User: How can a small helical binder cover a hydrophobic patch ringed by lysines and arginines? The target is a bacterial FHA domain-containing protein.

Target: MAKLIFDYPFMEKEYILDKDEIYIGRLATNDLSIPDYKIFKKLPVTTQKELLNLLTKVSRRHAKITFKNGKYYIQDIGTKGVGSKYGTYVNEIKLEVKKEYPLSPGDRIRFGSVECIFED

Starting binder: QKITEKQLEEIKDQIFELINEKVSDDDDNKKKARKKVKKPFKKVKKKVTDPKQRKELLEELEIILALI

Predicted complex (target, then binder):
């Protein structure tokens, strides 16, 4: 089962890619929000403040992952489709806005300053 | 006037849930999103008059406003 693996106190360790289209971003209305607000709200206020510099670099609507033809793809979208402010990276290569990148197991994805690993 | 620590945490949870459910994802509507959070917060603030508890609630509000 395909998943994203996070190692941050504001995320669950694993996010299962259980839909054909997963929107990712800072807003709670994303399928995958960064931070996970259920977890983030329980952190001490001092920790929450320290994390703001990192979290504000994730766009409100940052990226999406799609499943099609048996394969997962990621693309940078940004709010209103004009690209994320701080970029989406796969293995440290910046994605072109709205261009699909095929994901392979072990790929390291970064949304601004927050990163995860794609496993399938 | 002064509420329990548990009641204070429940109020913080309710404010967070408003953001999760009510905040617009349109960048041009940041003022509207901030008002949607501030409005119910003002009602809660009236019920909590202890200065220490009010400061804690204001601090949480500032963090929430930074994320929306």
């Amino acid at each position: 089962m395909a998943k994203l693996i996070f190692d941050y106190p504001f995320m669950e360790k694993e996010y299962i890619l259980d839909k054909d289209e997963i929107y990712i971003g800072r807003l709670a209305t994303n399928d995958l929000s960064i931070p996970d607000y259920k977890i983030f709200k329980k952190l001490p206020v001092t920790t929450q403040k320290e994390l703001l510099n990192l979290l504000t670099k994730v766009s409100r609507r940052h990226a999406k992952i799609t499943f099609k033809n048996g394969k997962y793809y990621i693309q940078d979208i940004g709010t209103k489709g004009v690209g994320s402010k701080y970029g989406t990276y796969v293995n440290e290569i910046k994605l072109e806005v709205k261009k699909e990148y095929p994901l392979s197991p072990g790929d390291r994805i970064r949304f601004g300053s927050v990163e995860c690993i794609f496993e399938d | 006037q002064k509420i329990t620590e548990k009641q204070l945490e429940e109020i913080k949870d309710q404010i967070f849930e408003l953001i999760n459910e009510k905040v617009s994802d349109d960048d041009d509507n940041k003022k509207k999103a901030r008002k949607k959070v501030k409005k119910p917060f003002k009602k809660v603030k009236k019920k909590v008059t202890d200065p220490k508890q009010r400061k804690e609630l204001l601090e949480e509000l500032e963090i929430i406003l930074a994320l929306i």

Expert: It has to bury nonpolar surface while accommodating the positive charges nearby. All structures and outcomes here are computed, not measured.

User: The first design mutates the binder's valine 23 to glutamine, isoleucine 63 to valine and isoleucine 68 to glutamate. Val23 grazes target Thr29, Ile63 packs against target Phe40, Gln48, Lys49 and Leu52, and Ile68's backbone hydrogen-bonds to target Arg60.

Expert: The set is predicted to be tolerated, and the starting binder remains the baseline. Val63 keeps all four partners. Glu68 adds a backbone bond to target Arg26, while binder Asp25 loses its salt bridge to target Arg61.

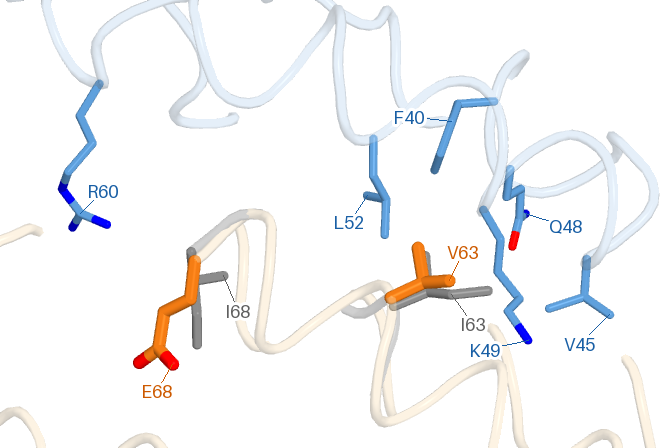
Positions 63 and 68 near target Phe40, Leu52 and Arg60, with old side chains gray, new ones orange and target residues blue. Each close-up shows one of several predicted models, with close polar atoms joined by dashes; the text counts only contacts that most of the models share.

User: What about phenylalanine 16 to tryptophan and glutamate 60 to leucine? Phe16 rests on target Tyr37, Phe40 and Lys41; Glu60 brushes target Val45 and Gln48.

Expert: Predicted affinity rises, making this the baseline. Trp16 meets the same partners, perhaps burying more surface, while Leu60 makes no lasting contact. Either could be responsible.

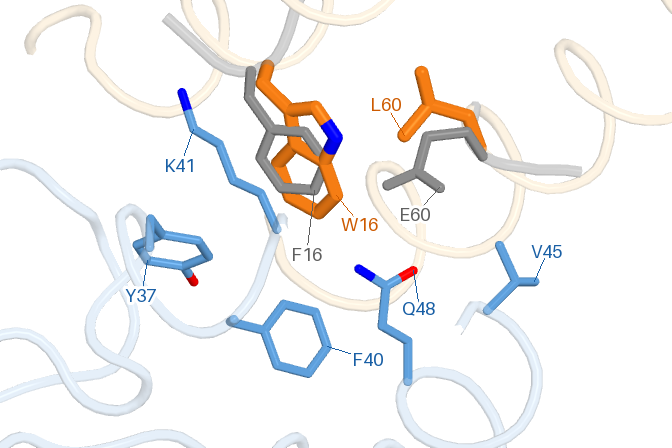
Trp16 and Leu60 with target Tyr37, Phe40, Lys41 and Val45.

User: Next come proline 40 to isoleucine, glutamate 59 to aspartate and isoleucine 63 to valine. Pro40 lacks steady target contact, Glu59 pairs with target Lys49, and Ile63 sits against target Phe40 and Leu52.

Expert: This is predicted to bind better, and all three carry forward. Their contacts persist, and binder Glu62 gains a salt bridge to target Lys49. Removing proline may also steady the second helix.

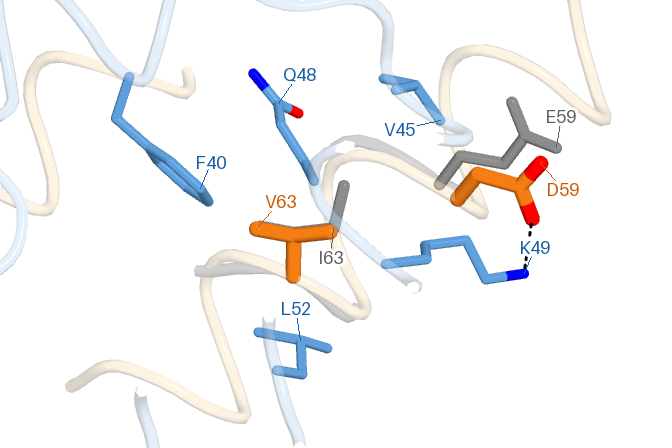
Val63 and Asp59 beside target Phe40, Lys49 and Leu52.

User: And isoleucine 19 to tyrosine with leucine 67 to phenylalanine? Ile19 touches target Tyr37; Leu67 nestles among target Arg26, Phe40, Leu52 and Leu55.

Expert: Predicted affinity falls. Tyr19 adds hydrogen bonds and Phe67 reaches more residues, but binder Ile68 loses its bond to target Arg60. The rings may crowd the site.

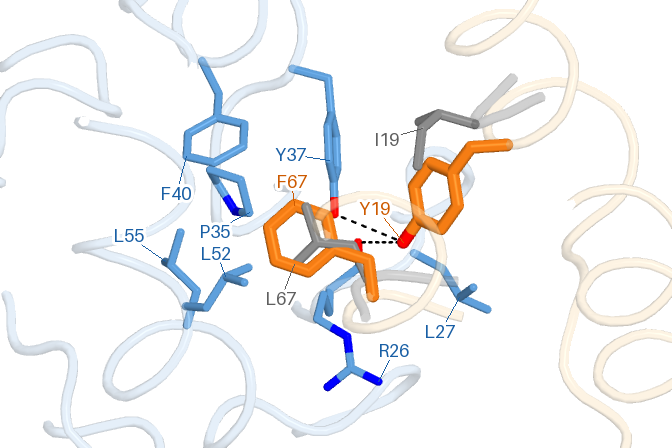
Tyr19 and Phe67 near target Arg26, Tyr37 and Phe40.

User: Consider lysine 30 to tryptophan, valine 63 to serine and leucine 67 to aspartate. Lys30 lies against target Arg60; the others cover target Phe40 and Leu52.

Expert: The predicted effect is strongly negative, with no reliable binding arrangement. Polar groups on that hydrophobic patch are a likely cause.

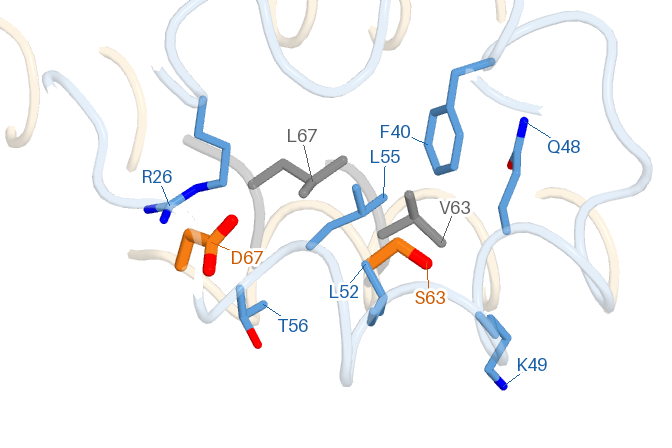
Ser63 and Asp67, overlaid on the earlier pose, near target Phe40 and Leu52.

User: How about isoleucine 19 to phenylalanine and lysine 22 to tyrosine? They contact target Tyr37 and, faintly, Thr29, respectively.

Expert: Predicted affinity holds level, so the baseline stays. Phe19 still meets target Tyr37 and Tyr22 only skims target Leu27, so the rings seem to add little.

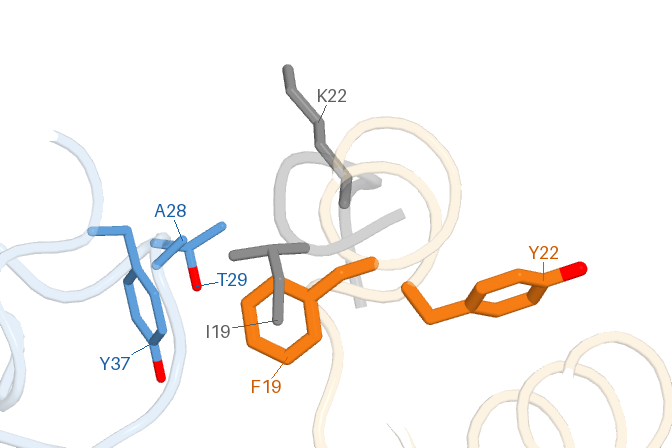
Phe19 and Tyr22 near target Ala28, Thr29 and Tyr37.

User: Take valine 63 to alanine, alanine 66 to isoleucine and isoleucine 68 to glutamate. The first two touch target Leu52; Ile68 bonds to target Arg60.

Expert: This is predicted to bind far worse, and no dependable pose emerges. Ala63 may leave a cavity, or Ile66 may be too bulky.

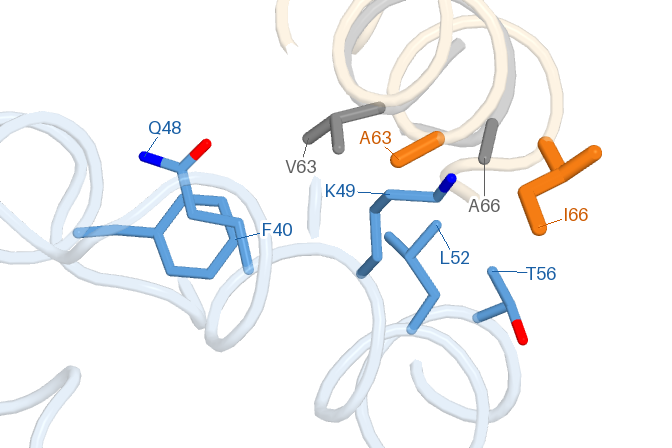
Ala63 and Ile66, overlaid on the earlier pose, near target Phe40 and Leu52.

User: What of valine 23 to phenylalanine, glutamate 62 to glutamine and valine 63 to alanine? Val23 skims the target's loops, Glu62 pairs with target Lys49, and Val63 covers the hydrophobic patch.

Expert: Predicted affinity falls sharply. Phe23 and Gln62 make no steady contact, and Ala63 retains only target Leu52. Lost packing and lost charge may both matter.

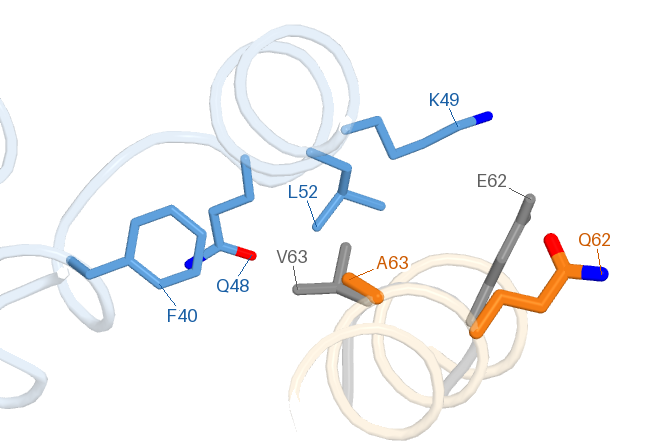
Ala63 and Gln62 facing target Phe40, Lys49 and Leu52.

User: And serine 24 to aspartate with leucine 67 to phenylalanine? Their backbones bond to target Arg60 and Arg26, respectively.

Expert: The pair is predicted to be damaging. Both bonds disappear, although Phe67 spreads onto target Pro35 and Tyr37. Both Phe67 designs suffer, suggesting a poor fit, though neither isolates it.

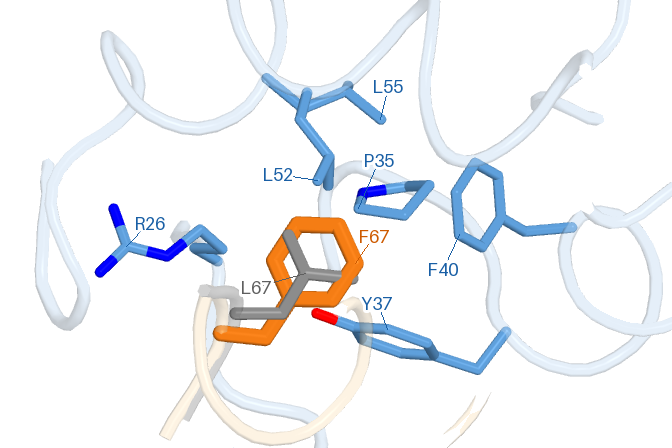
Phe67 among target Arg26, Pro35, Tyr37 and Phe40.

User: Now glutamate 56 to asparagine and leucine 60 to glycine, both only lightly touching target Val45.

Expert: The predicted effect is negative. Contacts hardly change and don't explain it; glycine may loosen the third helix.

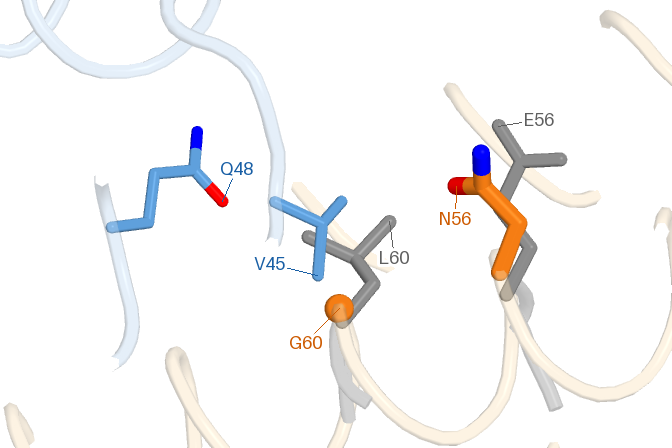
Asn56 and Gly60 near target Val45 and Gln48.

User: What about glutamate 17 to aspartate, asparagine 20 to leucine and serine 24 to leucine? Glu17 has no steady partner, Asn20 grazes target Ala28, and Ser24 bonds to target Arg60.

Expert: The trio is predicted to be advantageous and becomes the baseline. The binder shifts: both leucines pack against target Tyr37, Leu24 forms a backbone bond with target Ala28, and Asp17 pairs with target Lys41. Burying the tyrosine plausibly contributes.

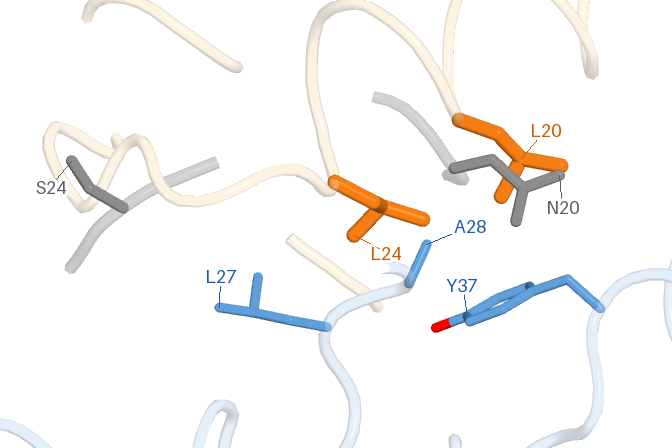
Leu20 and Leu24 near target Ala28 and Tyr37, with the old binder overlaid on the new pose.

User: Then glutamine 1 to asparagine, asparagine 29 to glutamate and isoleucine 68 to leucine? Only Ile68 holds the target, through Arg60.

Expert: Predicted affinity is about unchanged, and the baseline stands. Leu68 loses that bond, while gains and losses elsewhere may cancel.

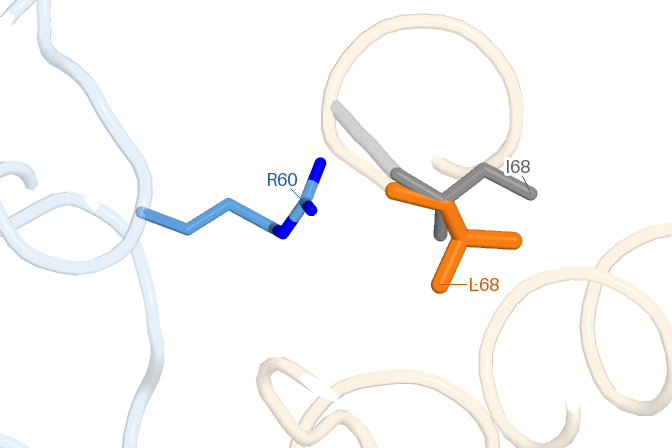
Leu68 beside target Arg60.

User: Consider leucine 24 to serine, aspartate 25 to methionine and isoleucine 68 to leucine. Leu24 contacts target Ala28 and Tyr37, Asp25 skims the target's loops, and Ile68 bonds to target Arg60.

Expert: This is predicted to bind worse. Leu68 keeps the bond, but Ser24 disengages, and salt bridges to target Arg61 and Lys49 vanish. Together those losses may account for it.

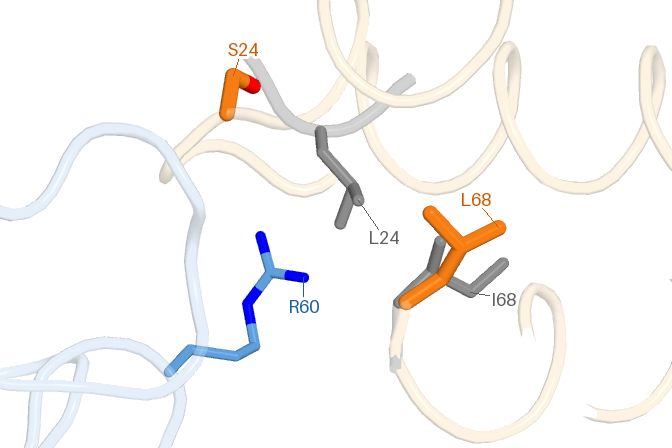
Ser24 and Leu68 with target Arg60, the old binder overlaid on the new pose.

User: And lysine 12 to leucine with isoleucine 68 to glutamate? Lys12 brushes target Val45; Ile68 holds target Arg60.

Expert: Predicted affinity falls steeply, leaving no trustworthy pose. The contacts offer no clear reason, and Glu68 appears in a tolerated design earlier.

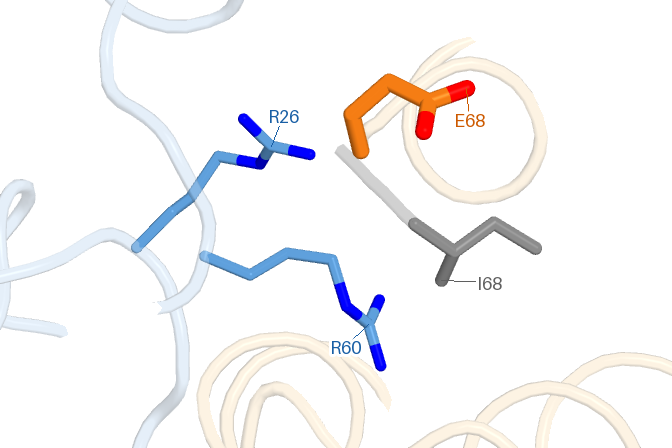
Glu68, overlaid on the earlier pose, near target Arg26 and Arg60.

User: What about lysine 30 to arginine and leucine 67 to glutamine? Lys30 sits near target Arg26; Leu67 packs against target Phe40, Leu52 and Leu55.

Expert: These are predicted to be damaging. Gln67 hydrogen-bonds to target Tyr37 but gives up that packing, probably a poor trade. Arg30 approaches two like charges, target Arg26 and Arg60.

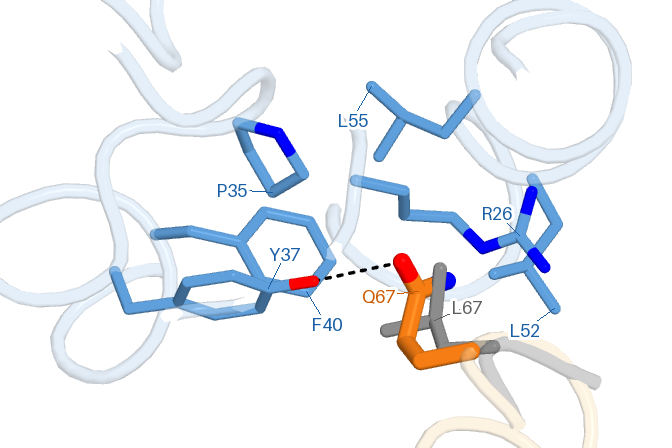
Gln67 among target Arg26, Tyr37, Phe40 and Leu52.

User: Take lysine 12 to tyrosine, tryptophan 16 to aspartate and isoleucine 68 to arginine. Lys12 grazes target Val45, Trp16 covers target Tyr37 and Phe40, and Ile68 bonds to target Arg60.

Expert: The design is predicted to bind much worse, with no credible placement. Asp16 removes a large aromatic surface and Arg68 may repel the target's arginines, but their effects can't be separated.

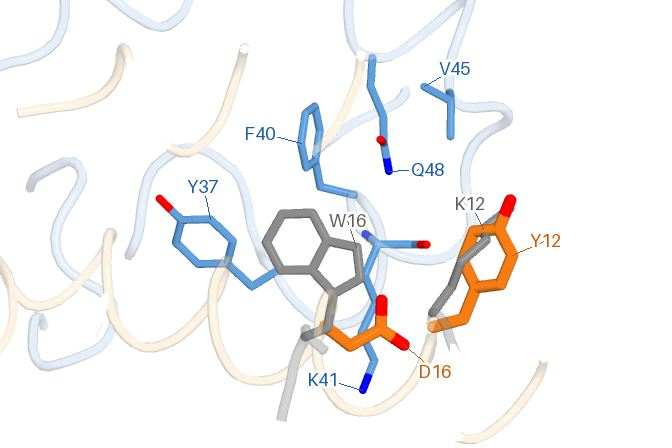
Asp16 and Tyr12, overlaid on the earlier pose, near target Tyr37, Phe40 and Val45.

User: Which design is best overall, and what does this target want?

Expert: The baseline that introduces Asp17, Leu20 and Leu24 is best, with far higher predicted affinity than the start and a confidently modelled interface. It also inherits Trp16, Ile40, Asp59, Leu60 and Val63.

Final binder: QKITEKQLEEIKDQIWDLILEKVLDDDDNKKKARKKVKKIFKKVKKKVTDPKQRKELLDLLEVILALI

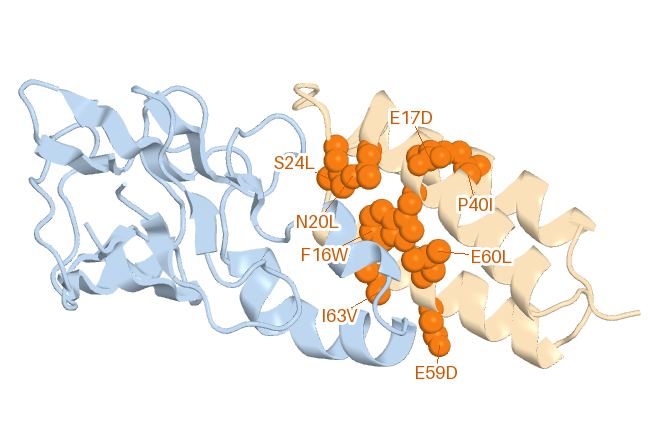
The final complex, with the target pale blue, the binder pale orange and changed side chains as orange spheres.

The predictions favor a hydrophobic center: a large aromatic at binder position 16, leucines at 20 and 24 against target Tyr37, and valine or isoleucine at 63 with leucine at 67 over target Phe40 and Leu52. Around it, binder Asp17, Asp26 and Asp28 pair with target Lys41, Arg61 and Lys80, respectively, while Asp59 and Glu62 share target Lys49.

Although every mutation is tested alongside others, the predictions argue against alanine or serine at 63, aromatic or polar residues at 67, aspartate at 16, and glycine at 60 in the third helix.